The target was BP1738, a protein of the UPF0337 family. Its binding site, addressed here by an antibody Fv, spanned helical surfaces and the adjoining loops.

Target sequence: MNNDIVAGKWKQLTGKAKAAWGELTDDELTRTEGNAERLAGLIQERYGKTKEQAQREVREFFDRNP

Starting Fv: VH: QVQLQESGPGLVKPSQTLSLTCSFSGFSLDTDLRQVGWIRQPSGKGLEWLAHIKLSTGIEYNPSLKSRLTISKDTSKNQVSLKITSVTAADTAVYFCAHSQMYTSFFKYWGQGTLVTVSS VL: DIQMTQSTSSLSASVGDRVTITCRASQSVKHVRNWYQQKPGKAVKLLIYYKVKPGSGVPSRFSGSGSGTDYTLTISSLQQEDFATYFCQQNYNDWLTFGQGTKLEIK

All structures and binding effects below were computed rather than measured, and may be mistaken. Antibody residues carry the prefix H: (heavy) or L: (light) and are numbered sequentially along each chain; unprefixed residues belong to the target. Each mutant was built from and compared with the parent, the best design at that point.

In the H:T104I mutant, the predicted interaction with the target was preserved. The CDR-H3 threonine had only grazed W21, whereas the more hydrophobic isoleucine packed against W21 and Y47. The pose shifted, bringing H:L33 onto A19 and A20 and H:Q101 onto G22, while L:Y50 left E23. The added packing brought no clear benefit, and the parent was retained.

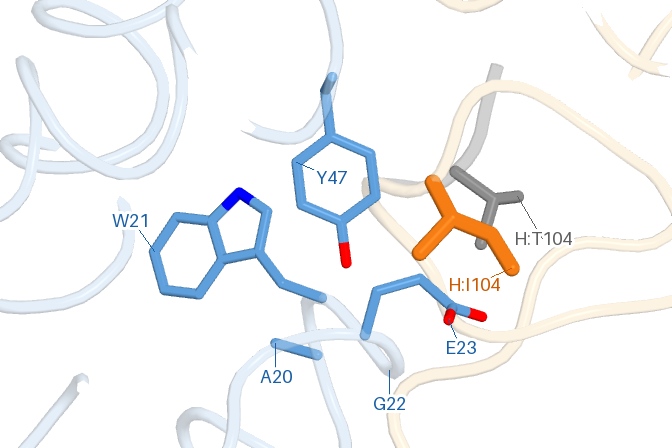
H:T104I beside A20, W21, G22, E23 and Y47, with the old side chain gray, the new one orange and target residues blue. These views use one predicted model apiece and draw its polar contacts as dashes; only those that persist from model to model count as bonds in the text.

In silico, the affinity of H:D30H + L:K30W declined relative to the parent. H:D30 in CDR-H1 had made a backbone hydrogen bond to R64, while L:K30 in CDR-L1 had no stable contact. The mutant could not be placed reliably, so the responsible swap remained unknown.

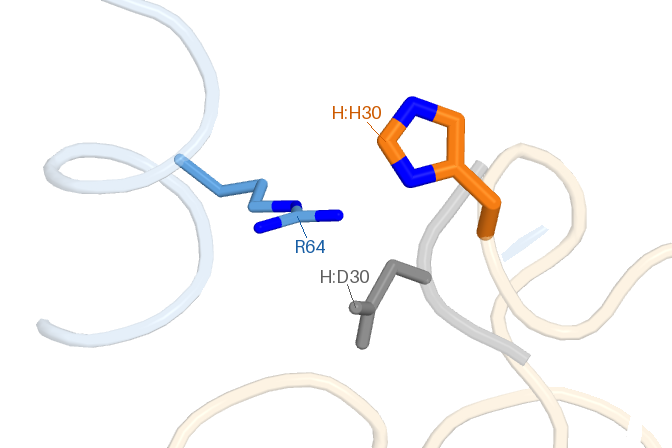
H:D30H beside R64, with the mutant overlaid on the parent's pose.

For H:Y103D + L:Y50I, the prediction was that binding deteriorated. H:Y103 in CDR-H3 had packed against A20, W21, E57 and E60, with hydrogen bonds to A20, K49 and F61. L:Y50 in CDR-L2 had rested on E23 and Y47. No dependable pose emerged, but a short, charged aspartate would plausibly suit neither the nonpolar residues nor the glutamates around H:103.

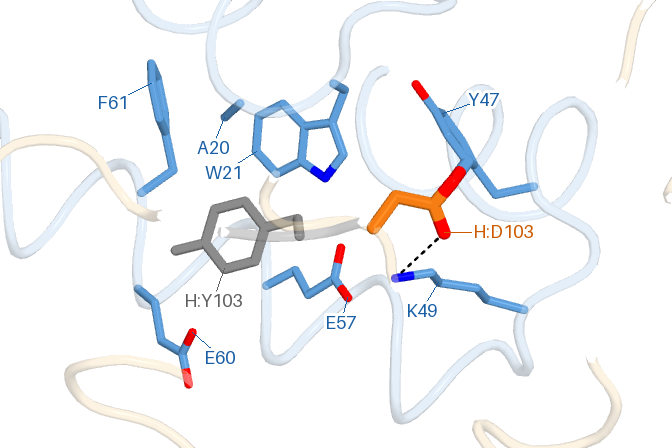
H:Y103D among A20, W21, K49, E57, E60 and F61.

The modelled interface of H:L33E + H:Y103V bound worse. H:L33 in CDR-H1 had only brushed R64, whereas H:Y103 was extensively engaged. Valine is hydrophobic but probably too short to replace the ring. The pose was uncertain, however, and the new glutamate may also have contributed.

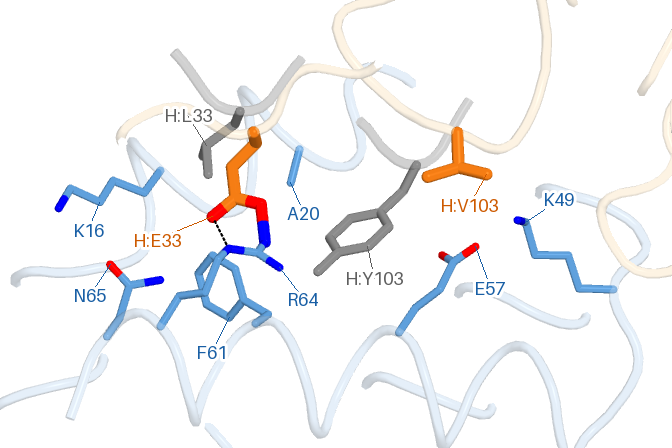
H:L33E + H:Y103V with K16, A20, K49, E57, F61, R64 and N65.

The L:Y50S swap left the binder's predicted grip as it was. Serine kept the contact with E23 but no longer reached Y47, and H:D94-style charge repulsion is discussed below only for the light chain: L:D94 moved away from the like-charged E57. Either the ring contributed little or reduced repulsion offset its loss. The starting design remained the parent.

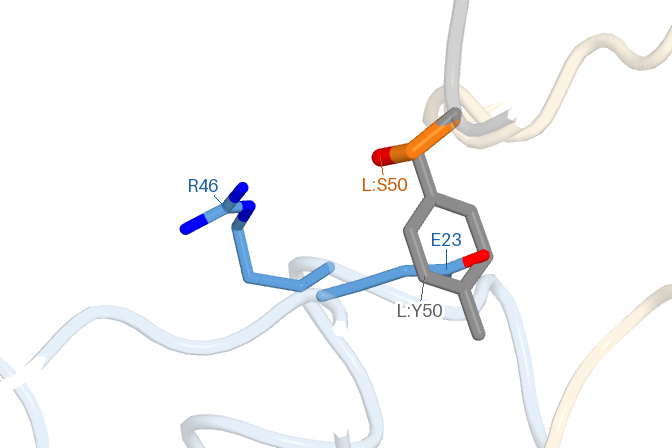
L:Y50S near E23 and R46, with the parent overlaid on the new pose.

In the H:L33Y mutant, the computed interaction was strengthened. Where leucine had scarcely met the target, tyrosine packed against K16, A19 and A20 and hydrogen-bonded to N65. H:M102 also gained a main-chain hydrogen bond with A20. The larger ring probably covered the small alanine side chains while presenting its hydroxyl to a polar partner. This mutant became the parent.

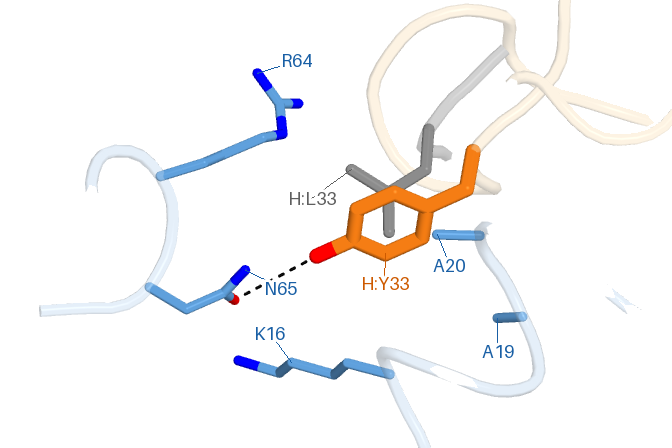
H:L33Y with K16, A19, A20, R64 and N65.

The computed affinity of H:Y103R + L:Y92L fell far below that of the parent. The swaps removed the ring lying against A20, W21 and E57 and a CDR-L3 ring lying against T50, and no reliable pose was obtained. Nearby glutamates might seem to invite arginine at H:103, but the result suggested that aromatic packing mattered more, although neither swap was tested alone.

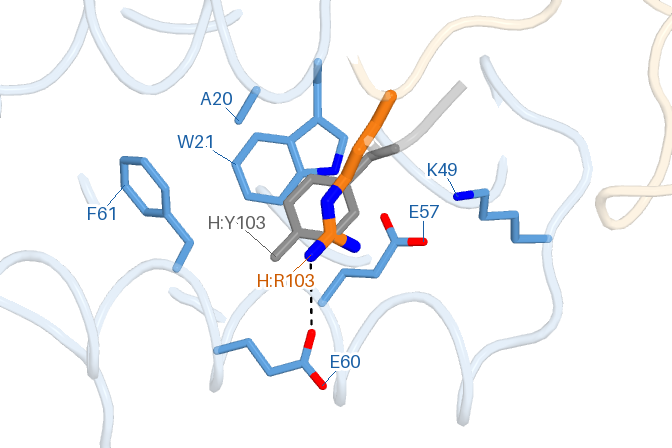
H:Y103R among A20, W21, K49, E57, E60 and F61.

With H:M102G + L:D94N, predicted binding held steady. In CDR-H3, glycine lost the main-chain bond with A20. In CDR-L3, asparagine hydrogen-bonded to T50 and packed against T50 and Q53, where aspartate had only skimmed Q53. The pose shifted, placing H:K54 in a salt bridge with E57 but near the like-charged K49, and breaking the L:Y49 bond to E23. Gains and losses apparently cancelled, and neither swap was kept.

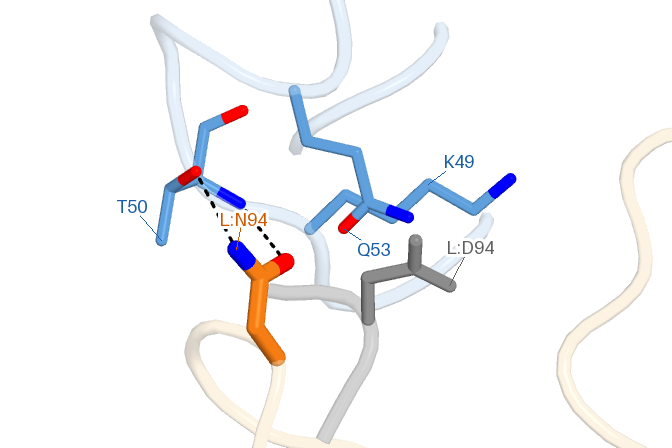
L:D94N with K49, T50 and Q53, with the parent overlaid on the new pose.

The H:Y33V + H:Q101T interface was predicted to bind worse. H:Y33 had covered K16, A19 and A20 and bonded to N65, while H:Q101 in CDR-H3 had rested on G22. The shorter, branched replacements probably could not span these distances, though the mutant's placement was too uncertain to confirm this.

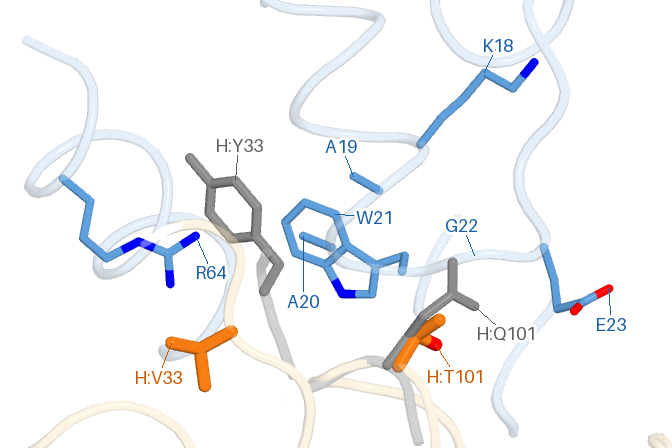
H:Y33V + H:Q101T beside the K18 to E23 stretch and R64.

Altering the binder by H:L55S + H:Y103F tightened its predicted grip greatly. Phenylalanine kept the packing on A20, W21 and E57 and the backbone bonds to A20 and K49, and it packed against E60 instead of hydrogen-bonding to it. In CDR-H2, H:S55 exchanged leucine's packing on E60 and R64 for a backbone hydrogen bond to R64, which H:D32 and H:Y33 now also contacted. Trimming both side chains may have let the loops settle closer, but their separate effects were unresolved. Both were carried forward.

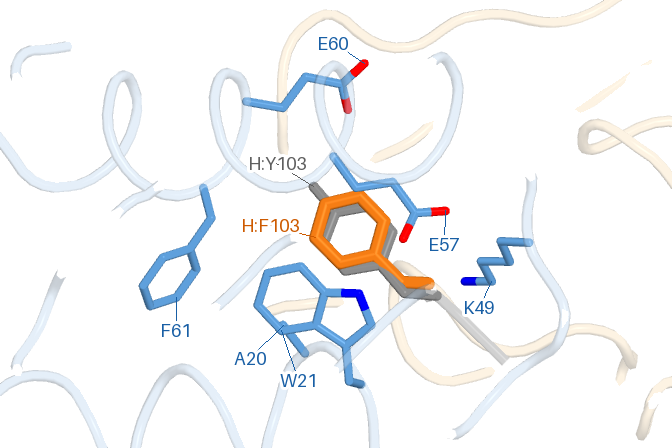
H:Y103F among A20, W21, K49, E57, E60 and F61.

In the H:G58Y + L:H31S mutant, the modelled interaction was strengthened. The CDR-H2 glycine had hardly reached E60, whereas tyrosine lay across R56, E57 and E60, plausibly against their aliphatic segments. In CDR-L1, serine turned a marginal contact with G48 into a main-chain hydrogen bond. H:E60 gained packing on R56 and L:K30 on G48, while H:S55 switched its bond from R64 to E60 and H:S56 left E60. The pair became the new parent.

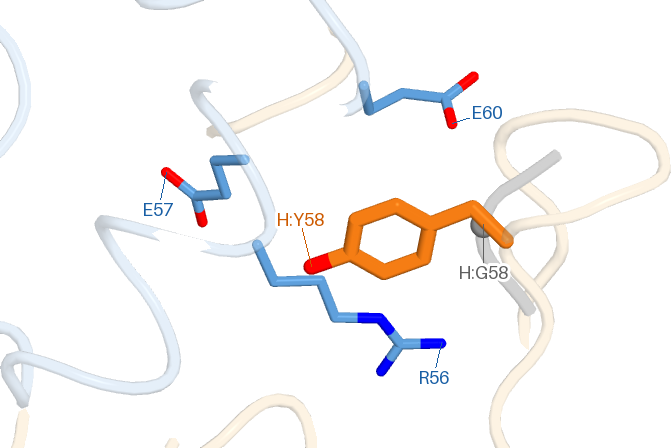
H:G58Y with R56, E57 and E60.

In silico, the affinity of H:Y33F + H:Y58F dropped below the parent's. H:F33 kept most of its packing but lost A19 and the hydrogen bond to N65, while H:F58 retained its predecessor's contacts. This pointed to the H:Y33 hydroxyl, although the swaps were not separated and H:E60 and L:N93 also lost contacts.

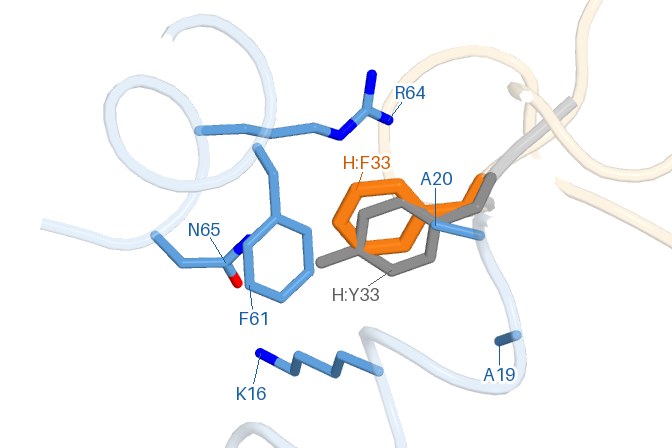
H:Y33F with K16, A19, A20, F61, R64 and N65.

For H:E60W + L:K53R, predicted binding deteriorated sharply. In CDR-H2, tryptophan still packed against R56 but could not reproduce glutamate's salt bridge. In CDR-L2, arginine lost lysine's salt bridge to E23 and lay near the like-charged R46, so conserving charge did not conserve the pairing. H:Y58 also slipped off R56 and E57. Losing both bridges probably explained much of the decline.

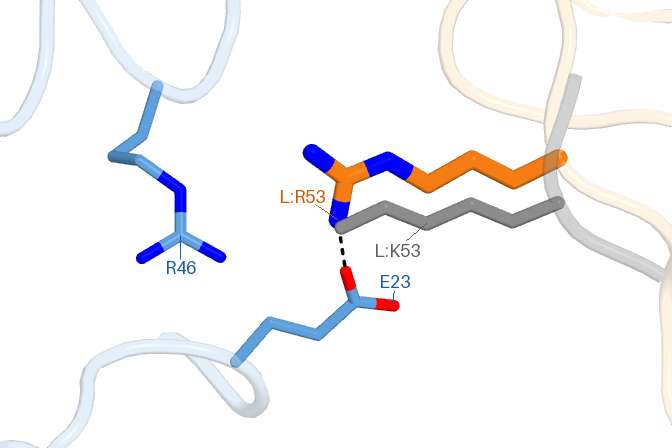
L:K53R with E23 and R46.

The modelled interface of H:K54Y bound far worse. The CDR-H2 lysine had made only slight contact with R64, and tyrosine gained a backbone hydrogen bond to it. However, H:Q101 and H:F103 lost their bonds to the backbone of A19 and A20, H:E60 lost packing on R56, and H:K73 approached the like-charged R64. The bulky ring appeared to disturb the seating of neighboring loops.

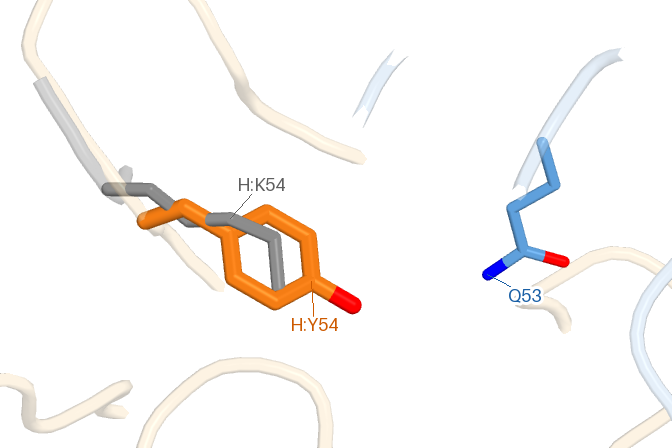
H:K54Y shown with Q53.

Introducing L:Y50H left the binder's expected grip unchanged. Histidine retained the packing on Y47 but lost E23, the reverse of serine at this position, suggesting that neither contact was essential alone. The parent was retained.

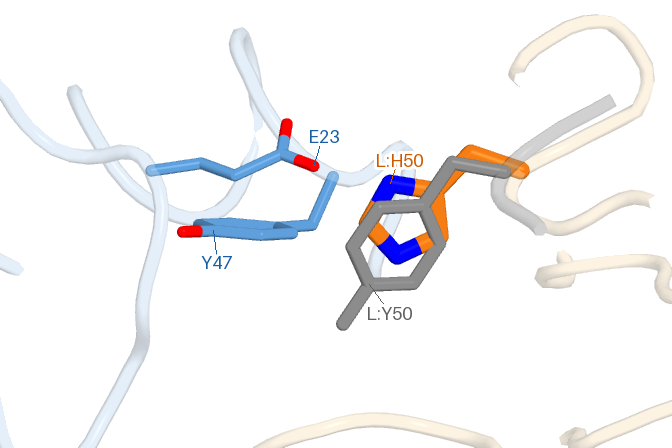
L:Y50H with E23 and Y47.

The best design was H:L33Y + H:L55S + H:G58Y + H:Y103F + L:H31S. Its interface was modelled with confidence, and it was predicted to bind far better than the starting Fv.

Final Fv: VH: QVQLQESGPGLVKPSQTLSLTCSFSGFSLDTDYRQVGWIRQPSGKGLEWLAHIKSSTYIEYNPSLKSRLTISKDTSKNQVSLKITSVTAADTAVYFCAHSQMFTSFFKYWGQGTLVTVSS VL: DIQMTQSTSSLSASVGDRVTITCRASQSVKSVRNWYQQKPGKAVKLLIYYKVKPGSGVPSRFSGSGSGTDYTLTISSLQQEDFATYFCQQNYNDWLTFGQGTKLEIK

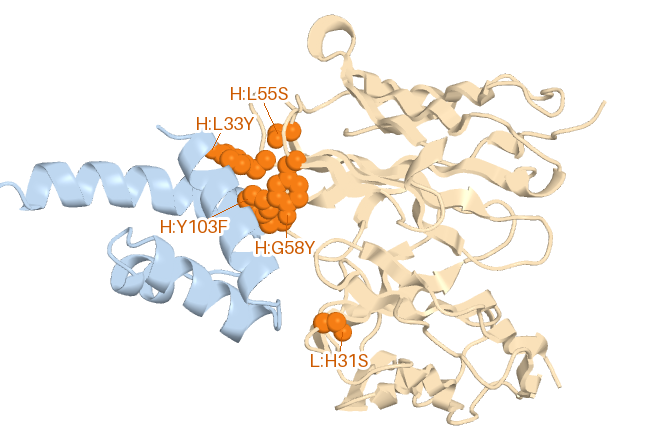
The final complex, with the target pale blue, the binder pale orange and side chains that differ from the start as orange spheres.

Overall, the predictions favored an interface carried by heavy-chain aromatics: phenylalanine at H:103 against A20 and W21, tyrosine at H:33 covering K16, A19 and A20 and bonding to N65, and tyrosine at H:58 across R56, E57 and E60. Of these gains, only that of H:Y33 was isolated. The favored design also had small serines at H:55 and L:31, and salt bridges from H:E60 to R56 and from L:K53 to E23. Positions H:104 and L:50 tolerated the swaps tried. The predictions argued against a bulky ring at H:54 and, on the evidence of paired swaps, against charged or short residues at H:103, shortening H:Y33 or removing its hydroxyl, and disturbing the salt bridges.